The target is an extracellular solute-binding protein from Paenibacillus.

Target sequence: MLRMKRKTKWGAALSTMLLAAALLTGCGNKADLSVFMIPETGMPDSVTQSIKTNLQEKMGDKTVEVYGSPIYNAQKLIVEYIAGEHGILVIPKSDFVSMVGEGGGQPLDDLFKAEDYPDGVMTGTVYKENDEEVQEKHLYGIPVKQAEMFKKAGFVPDDLFLIIPTNAPDLALSQQAMKGMVNP

Starting binder: QRFPFDVEEMEEFLEELLELFEKFLEEFRSNPGDDEDREEMLRRLRRFYRALRIFRRMVKRRRRRRRQ

Folding the sequences together gives this model.
Amino acid sequence: MLRMKRKTKWGAALSTMLLAAALLTGCGNKADLSVFMIPETGMPDSVTQSIKTNLQEKMGDKTVEVYGSPIYNAQKLIVEYIAGEHGILVIPKSDFVSMVGEGGGQPLDDLFKAEDYPDGVMTGTVYKENDEEVQEKHLYGIPVKQAEMFKKAGFVPDDLFLIIPTNAPDLALSQQAMKGMVNP
Amino acid sequence: QRFPFDVEEMEEFLEELLELFEKFLEEFRSNPGDDEDREEMLRRLRRFYRALRIFRRMVKRRRRRRRQ
């Protein structure tokens, strides 16, 4: 009996997620690169605009959308990760650790020296050619306090990390953006 | 920091959603499709499906931590 009410709530949430996914798969008006930021303290709009302006300048003819959540909500992060088709996520440490541990983050060793960003080094899950899962130690995230574009915007909380999600639509474009955000 | 959901109920719904989505993807792949728009849509759906699987693992791991 109690599960009927909760199943109804989750059924509505899942139905909403399915509708969002269908709209995303049927809609062709998405930017070339999308960035989603959700710090625990909420993202000030001025920081979102600063990041968008500076990142768009670095990305040339590629269009950029930057989203900052004014409040932290774990359900919003989950929905954006699953359905948002973001090329970069900017997320709290606890979410960074959870997602990378389960295979949600790309290794960044080709872009940066791991010894320069020790707080972003961890053992995470990497998917191989046949969907085989292996545990590998890599640099997976860049602390925003070590990212020049965030320093310039005046927003450098200790508990926030830049990652490239493994479901990023265009890995090369995400890598270009990440390099521009960290060392513009 | 804790997940804001009832983890056991979320896991049950995710299992059912993944089964339904697998059947949908199989039917979509089996239907006639002969253009680049269909192939792009299939790639998007596969990325979405992989993200759901990762999220299910995150939910399962949080459930195990609560028991400890």

Every structure and binding outcome here was predicted by computation, and none was measured.

The first variant was R61N, in the binder's second helix, and predicted affinity stayed about level with the starting design. Neither could be placed reliably on the target, so the loss of arginine's charge could not be tied to any contact. The start remained the incumbent.

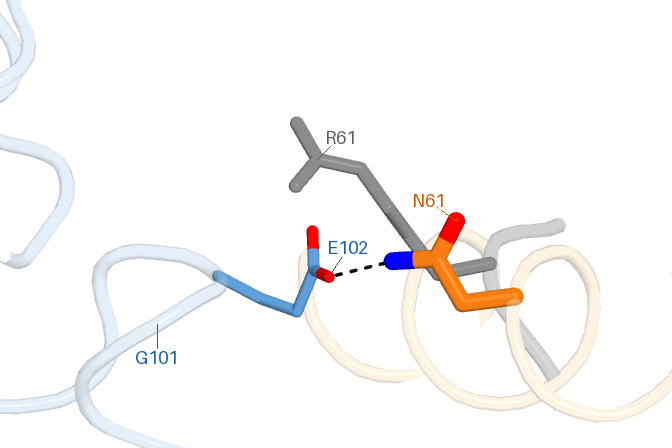
R61N beside target Gly101 and Glu102, with the old side chain gray, the new one orange and target residues blue. The close-ups each come from a single predicted structure, whose polar contacts are dashed; the discussion ignores those that don't recur across predictions.

Carrying M58E in the same helix, the binder formed a weaker predicted interaction than the incumbent. A flexible, greasy side chain had become an acid, but with the pose still uncertain, no contact explained the drop. The swap was discarded.

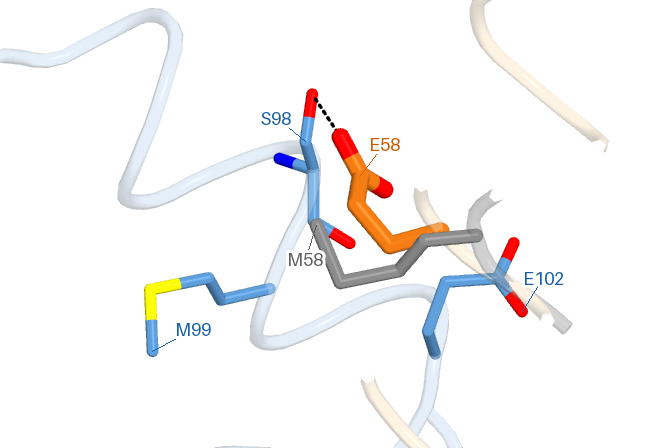
M58E with target Ser98, Met99 and Glu102.

With F5I and R62K, the design was probably no different a binder from the incumbent. One swap removed a ring from the N-terminal loop and the other conserved a positive charge on helix 2. No dependable pose emerged, and neither was kept.

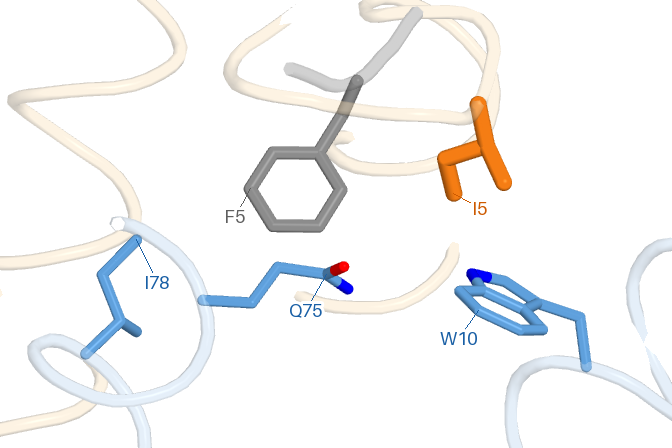
F5I with target Trp10, Gln75 and Ile78.

For F13Q with I54Y, predicted binding went down. Helix 1 traded an aromatic ring for a polar amide, while helix 2 gained a bulky phenol. The binder's placement remained unresolved, so neither swap could be singled out, and both were dropped.

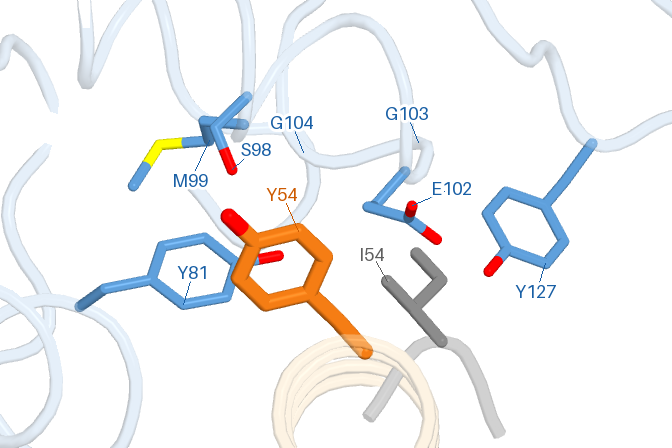
I54Y with target Tyr81, Ser98, Met99, Glu102 to Gly104 and Tyr127.

The model suggested that L17V, in helix 1, enhanced recognition of the target. The binder now took a defined pose, although Val17 itself had no consistent contact with the target. The smaller side chain may have changed how the helices fitted together, but the contacts did not show why it helped. This became the incumbent.

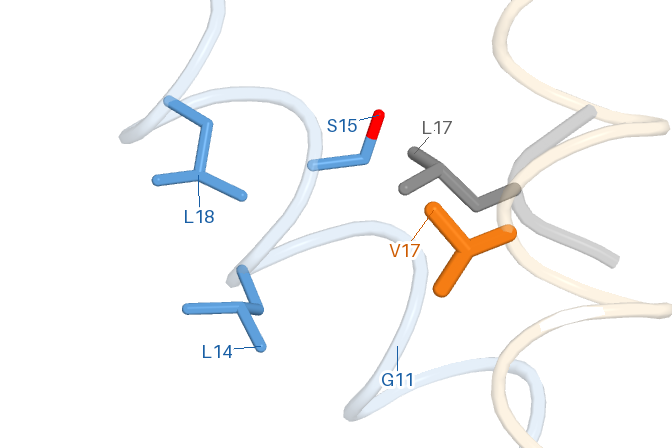
L17V with target Gly11, Leu14, Ser15 and Leu18.

Next came L45M and R61Y, both in helix 2, and predicted affinity diminished. In the incumbent, Leu45 had rested against target Leu23, and Arg61 had formed a salt bridge with target Glu102. The variant lost its defined pose and was set aside. Tyrosine cannot replace that charge pairing, though the methionine might also have contributed.

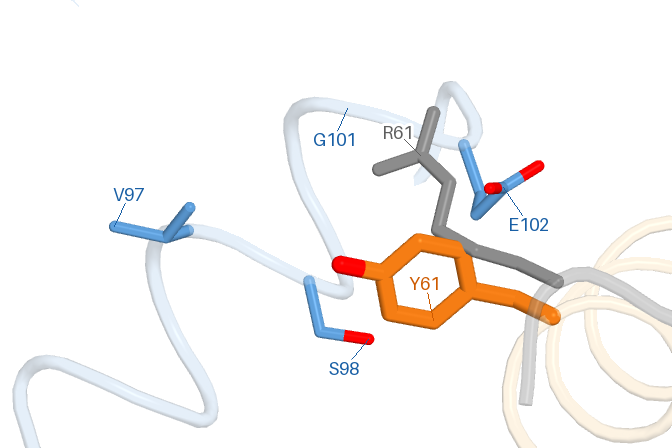
R61Y with target Val97, Ser98, Gly101 and Glu102.

Carrying R57L and R61H, the binder again made a weaker modelled interaction. Arg57, a turn before Arg61, had hydrogen-bonded to the target's Glu102 backbone and Tyr127, and paired with its Glu133. Leucine offers none of that polar chemistry, and histidine is short and mostly neutral. The pose became uncertain, plausibly because this acidic patch had lost both its partners. The arginines stayed.

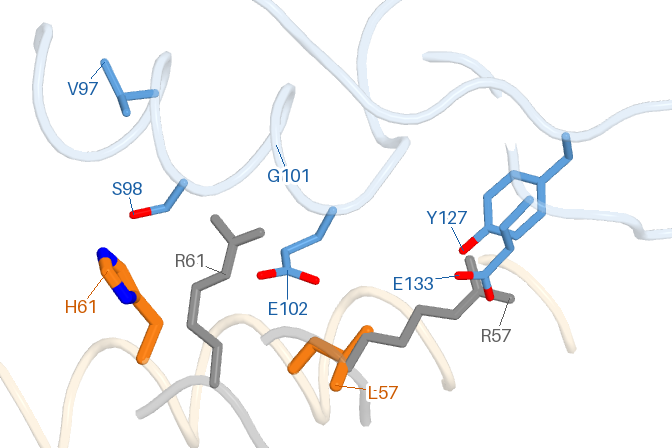
R57L and R61H with target residues including Glu102, Tyr127 and Glu133.

With I54W and M58N, the design was predicted to be a far weaker binder. Ile54 had nestled against target Tyr81, Glu102, Gly103 and Gly104, while Met58 lay on target Met99 and Glu102. No reliable pose survived. Tryptophan may have been too large for a spot so close to the target backbone, and asparagine too polar to cover Met99. Both were rejected, as the earlier aromatic at 54 and polar residue at 58 had been.

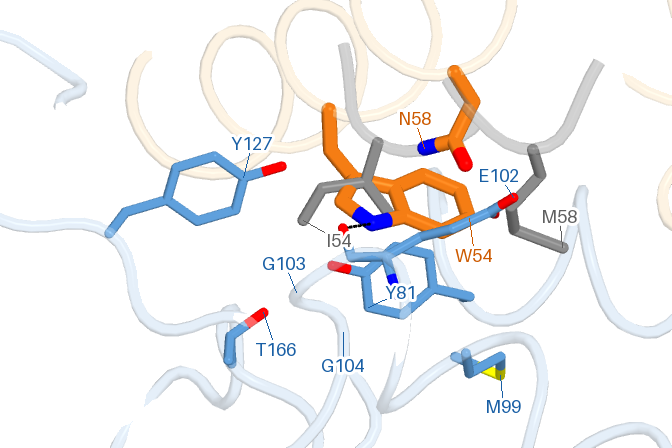
I54W and M58N with target residues including Tyr81, Met99 and Glu102 to Gly104.

For F48R with F55T, both in helix 2, predicted binding went up. Phe48 had packed against target Ile82 and Ala83. Arg48 kept that packing and added a salt bridge to target Glu85 and a hydrogen bond to the target's Leu23 backbone, so its long stem and charged tip both seemed useful. Thr55 touched target Ile78 and Ile82, as Phe55 had.

The pose also shifted, bringing binder Phe3 onto target Ala74 and binder Phe13 onto target Thr16 and Leu19, while some contacts, including binder Leu45 with target Leu23, disappeared. Neither swap could take sole credit, and both were carried forward.

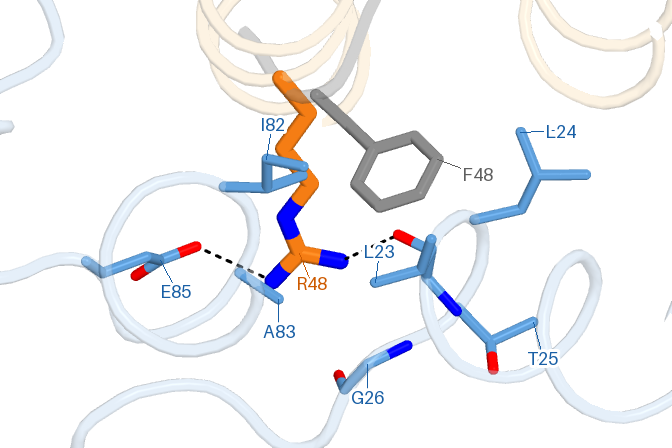
F48R with target Leu23 to Gly26, Ile82, Ala83 and Glu85.

The model suggested that M10F and F21V, in helix 1, together improved recognition. Met10 had lain against target Gln75, whereas Phe10 reached Ile78, a natural hydrophobic partner for a ring. Val21 gave up Phe21's packing on target Leu23 and Leu24. Elsewhere, binder Arg57 gained a salt bridge to target Glu102 and binder Arg44 lost one to target Glu85. The pair joined the incumbent, with their separate effects unknown.

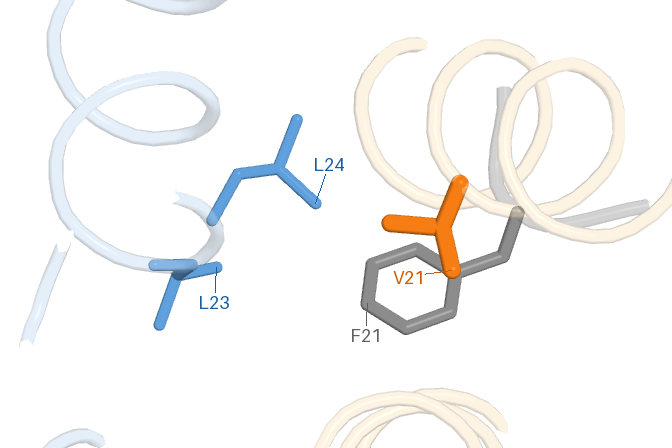
F21V with target Leu23 and Leu24.

With R48N and L52F in helix 2, predicted affinity fell sharply. Asn48 hydrogen-bonded to target Glu85 and Asn167, but lacked the arginine's salt bridge, its packing, and its bonds to the target backbone at Leu23 and Ala83. Phe52 touched target Ile82, as Leu52 had. The pose moved, separating binder Ala51 from target Ile82 and binder Ile54 from target Tyr81. Lost reach at 48 or added bulk at 52 could have been responsible, and neither swap was kept.

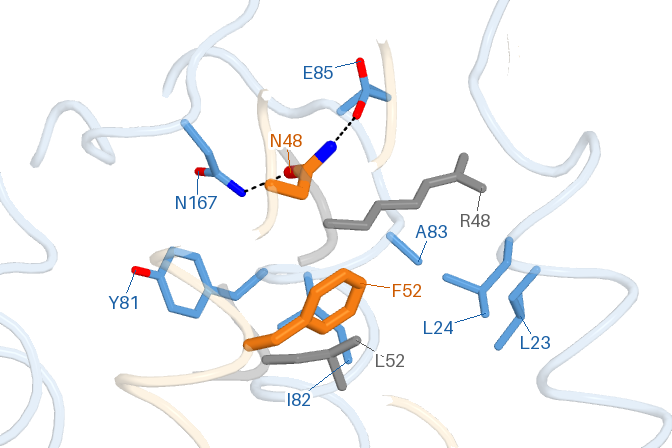
R48N and L52F with target residues including Leu23, Ile82, Glu85 and Asn167.

Carrying R47N and R48S, the binder formed a much weaker predicted interaction. Arg47 had paired with target Glu85 and lain along target Asn167 and Pro169. Asn47 only grazed Asn167, Ser48 found no lasting partner, and the binder adopted a different pose. Removing both positive charges from around Glu85 probably cost it an anchor, and the incumbent stood.

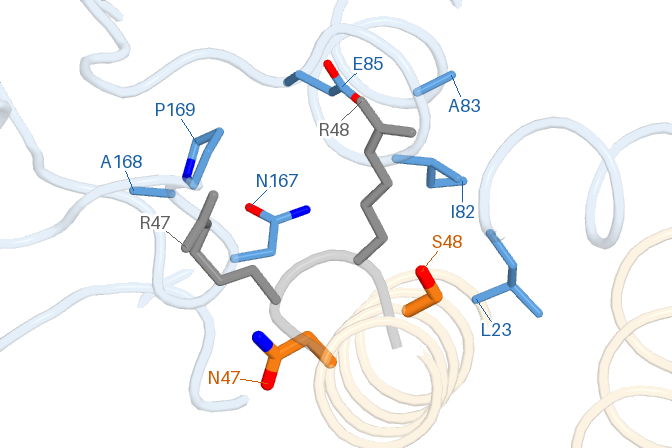
R47N and R48S with target residues including Ile82, Glu85, Asn167 and Pro169.

With R2V and R48S, the design was probably a weaker binder than the incumbent. Arg2, in the N-terminal loop, had made no regular contact, and Val2 merely brushed target Ile71 and Asn73. Ser48 touched target Leu23 and hydrogen-bonded to the target's Ile82 backbone, but could not supply a salt bridge. The pose shifted, and binder Ile54 again left target Tyr81. This variant was dropped too. All three that shortened Arg48 had fared worse, which pointed to that residue, although each carried a second swap.

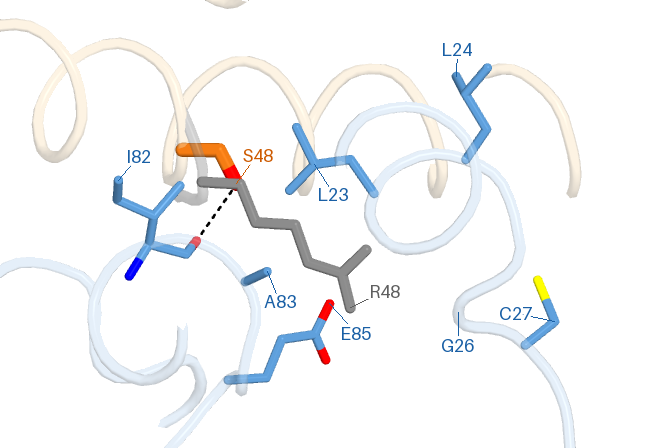
R48S with target residues including Leu23, Ile82, Ala83 and Glu85.

For E16Q with R50M, predicted binding rose. On helix 1, Gln16 only skimmed target Thr16, just as Glu16 had. On helix 2, Arg50 had hardly met target Thr166 and Asn167, while Met50 packed against both, and binder Arg48 added packing on target Leu23. An uncharged, flexible side chain may have suited that neutral loop better, though removing the acid at 16 could also have mattered. Both swaps were adopted.

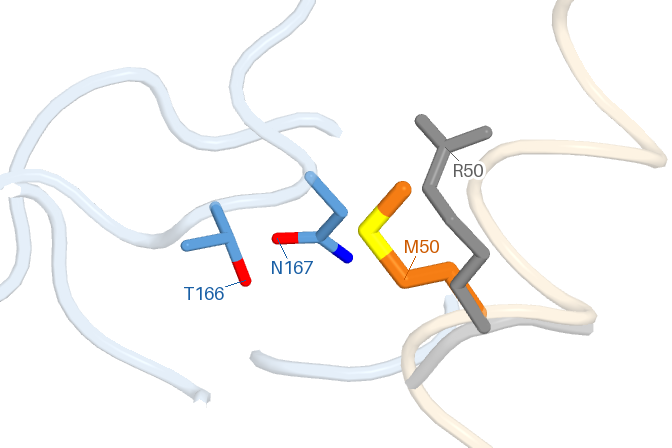
R50M with target Thr166 and Asn167.

The model suggested that R47W hindered recognition. Trp47 packed on target Glu85 and Pro169, and its backbone hydrogen-bonded to target Asn167, but its salt bridge to Glu85 was gone. Binder Arg44 picked up that pairing, evidently without making up the difference. This lone swap suggested that charge mattered more than a broad ring at 47, so the arginine stayed.

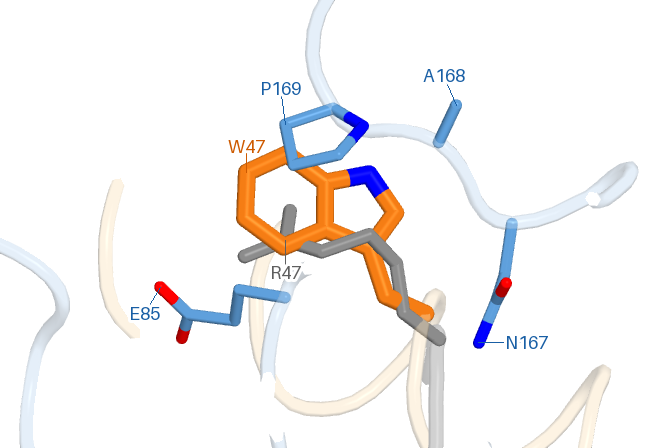
R47W with target Glu85 and Asn167 to Pro169.

With F3Y and V7L, predicted affinity improved. In the N-terminal loop, Phe3 had leaned on target Ile78, whereas Tyr3 lay against Ala74. Position 7, in helix 1, had no persistent target contact as either valine or leucine. Binder Phe13 gained target Leu23, while binder Leu45 lost target Leu24. Leucine generally favors a helix more than valine does, but the contacts gave no clear cause. This became the incumbent.

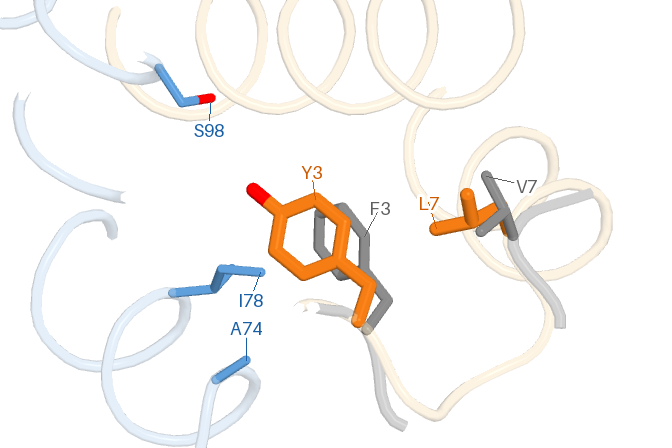
F3Y and V7L with target Ala74, Ile78 and Ser98.

Carrying F13Y and M58V, the binder formed a predicted interaction that roughly matched the incumbent's. Tyr13 gave up Phe13's packing on target Thr16, Leu19 and Leu23, and Val58 kept target Ser98 and Glu102 but no longer reached Met99. Binder Val17 and Val21 also lost their target contacts, while binder Thr55 gained one with target Ile78. The contacts did not explain why those losses cost so little, and the incumbent was retained.

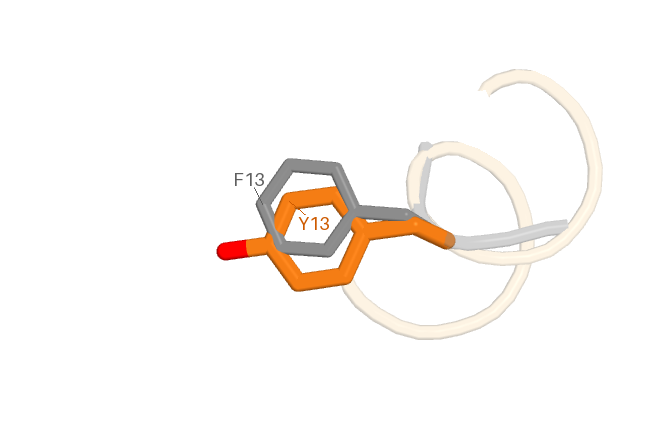
F13Y, with the old binder laid onto the new pose and no target residue close enough to draw.

The best design overall thus carried F3Y, V7L, M10F, E16Q, L17V, F21V, F48R, R50M and F55T. It was predicted to bind far better than the start, with a confidently modelled interface.

Final binder: QRYPFDLEEFEEFLEQVLELVEKFLEEFRSNPGDDEDREEMLRRLRRRYMALRITRRMVKRRRRRRRQ

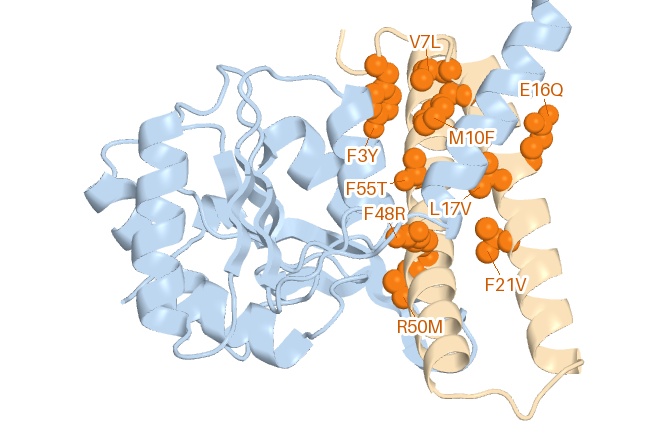
The final complex, with the target pale blue, the binder pale orange and side chains that differ from the start as orange spheres.

For this target, the predictions favored a second helix with arginines on either side of a compact hydrophobic center. Binder Arg47 and Arg48 paired with target Glu85, and Arg48 also reached the target backbone at Leu23, Leu24, Gly26 and Ala83. At the other end, binder Arg57 and Arg61 paired with target Glu102, with Arg57 also engaging Tyr127 and Glu133. Between them, binder Ala51, Leu52 and Ile54 covered target Tyr81 and Ile82. Binder Met50 lay on the target's Thr166 and Asn167, and position 58 appeared to prefer a nonpolar residue, either methionine or valine.

Toward the binder's N-terminus, the favored design placed rings at 3, 5 and 10 against target Ala74, Gln75 and Ile78. Its Phe13, Val17 and Val21 lined the target helix from Thr16 to Leu24, though those contacts seemed more dispensable. Binder Arg2 ended up paired with target Glu40 and Asp95, but its value in that pose was untested.

The predictions argued against removing the charge at binder positions 47, 48, 57 or 61 once the pose was established, against large aromatics at 54, and against polar or acidic residues at 58. Only R47W and M58E tested those cautions alone, so the rest remain inferences from paired swaps.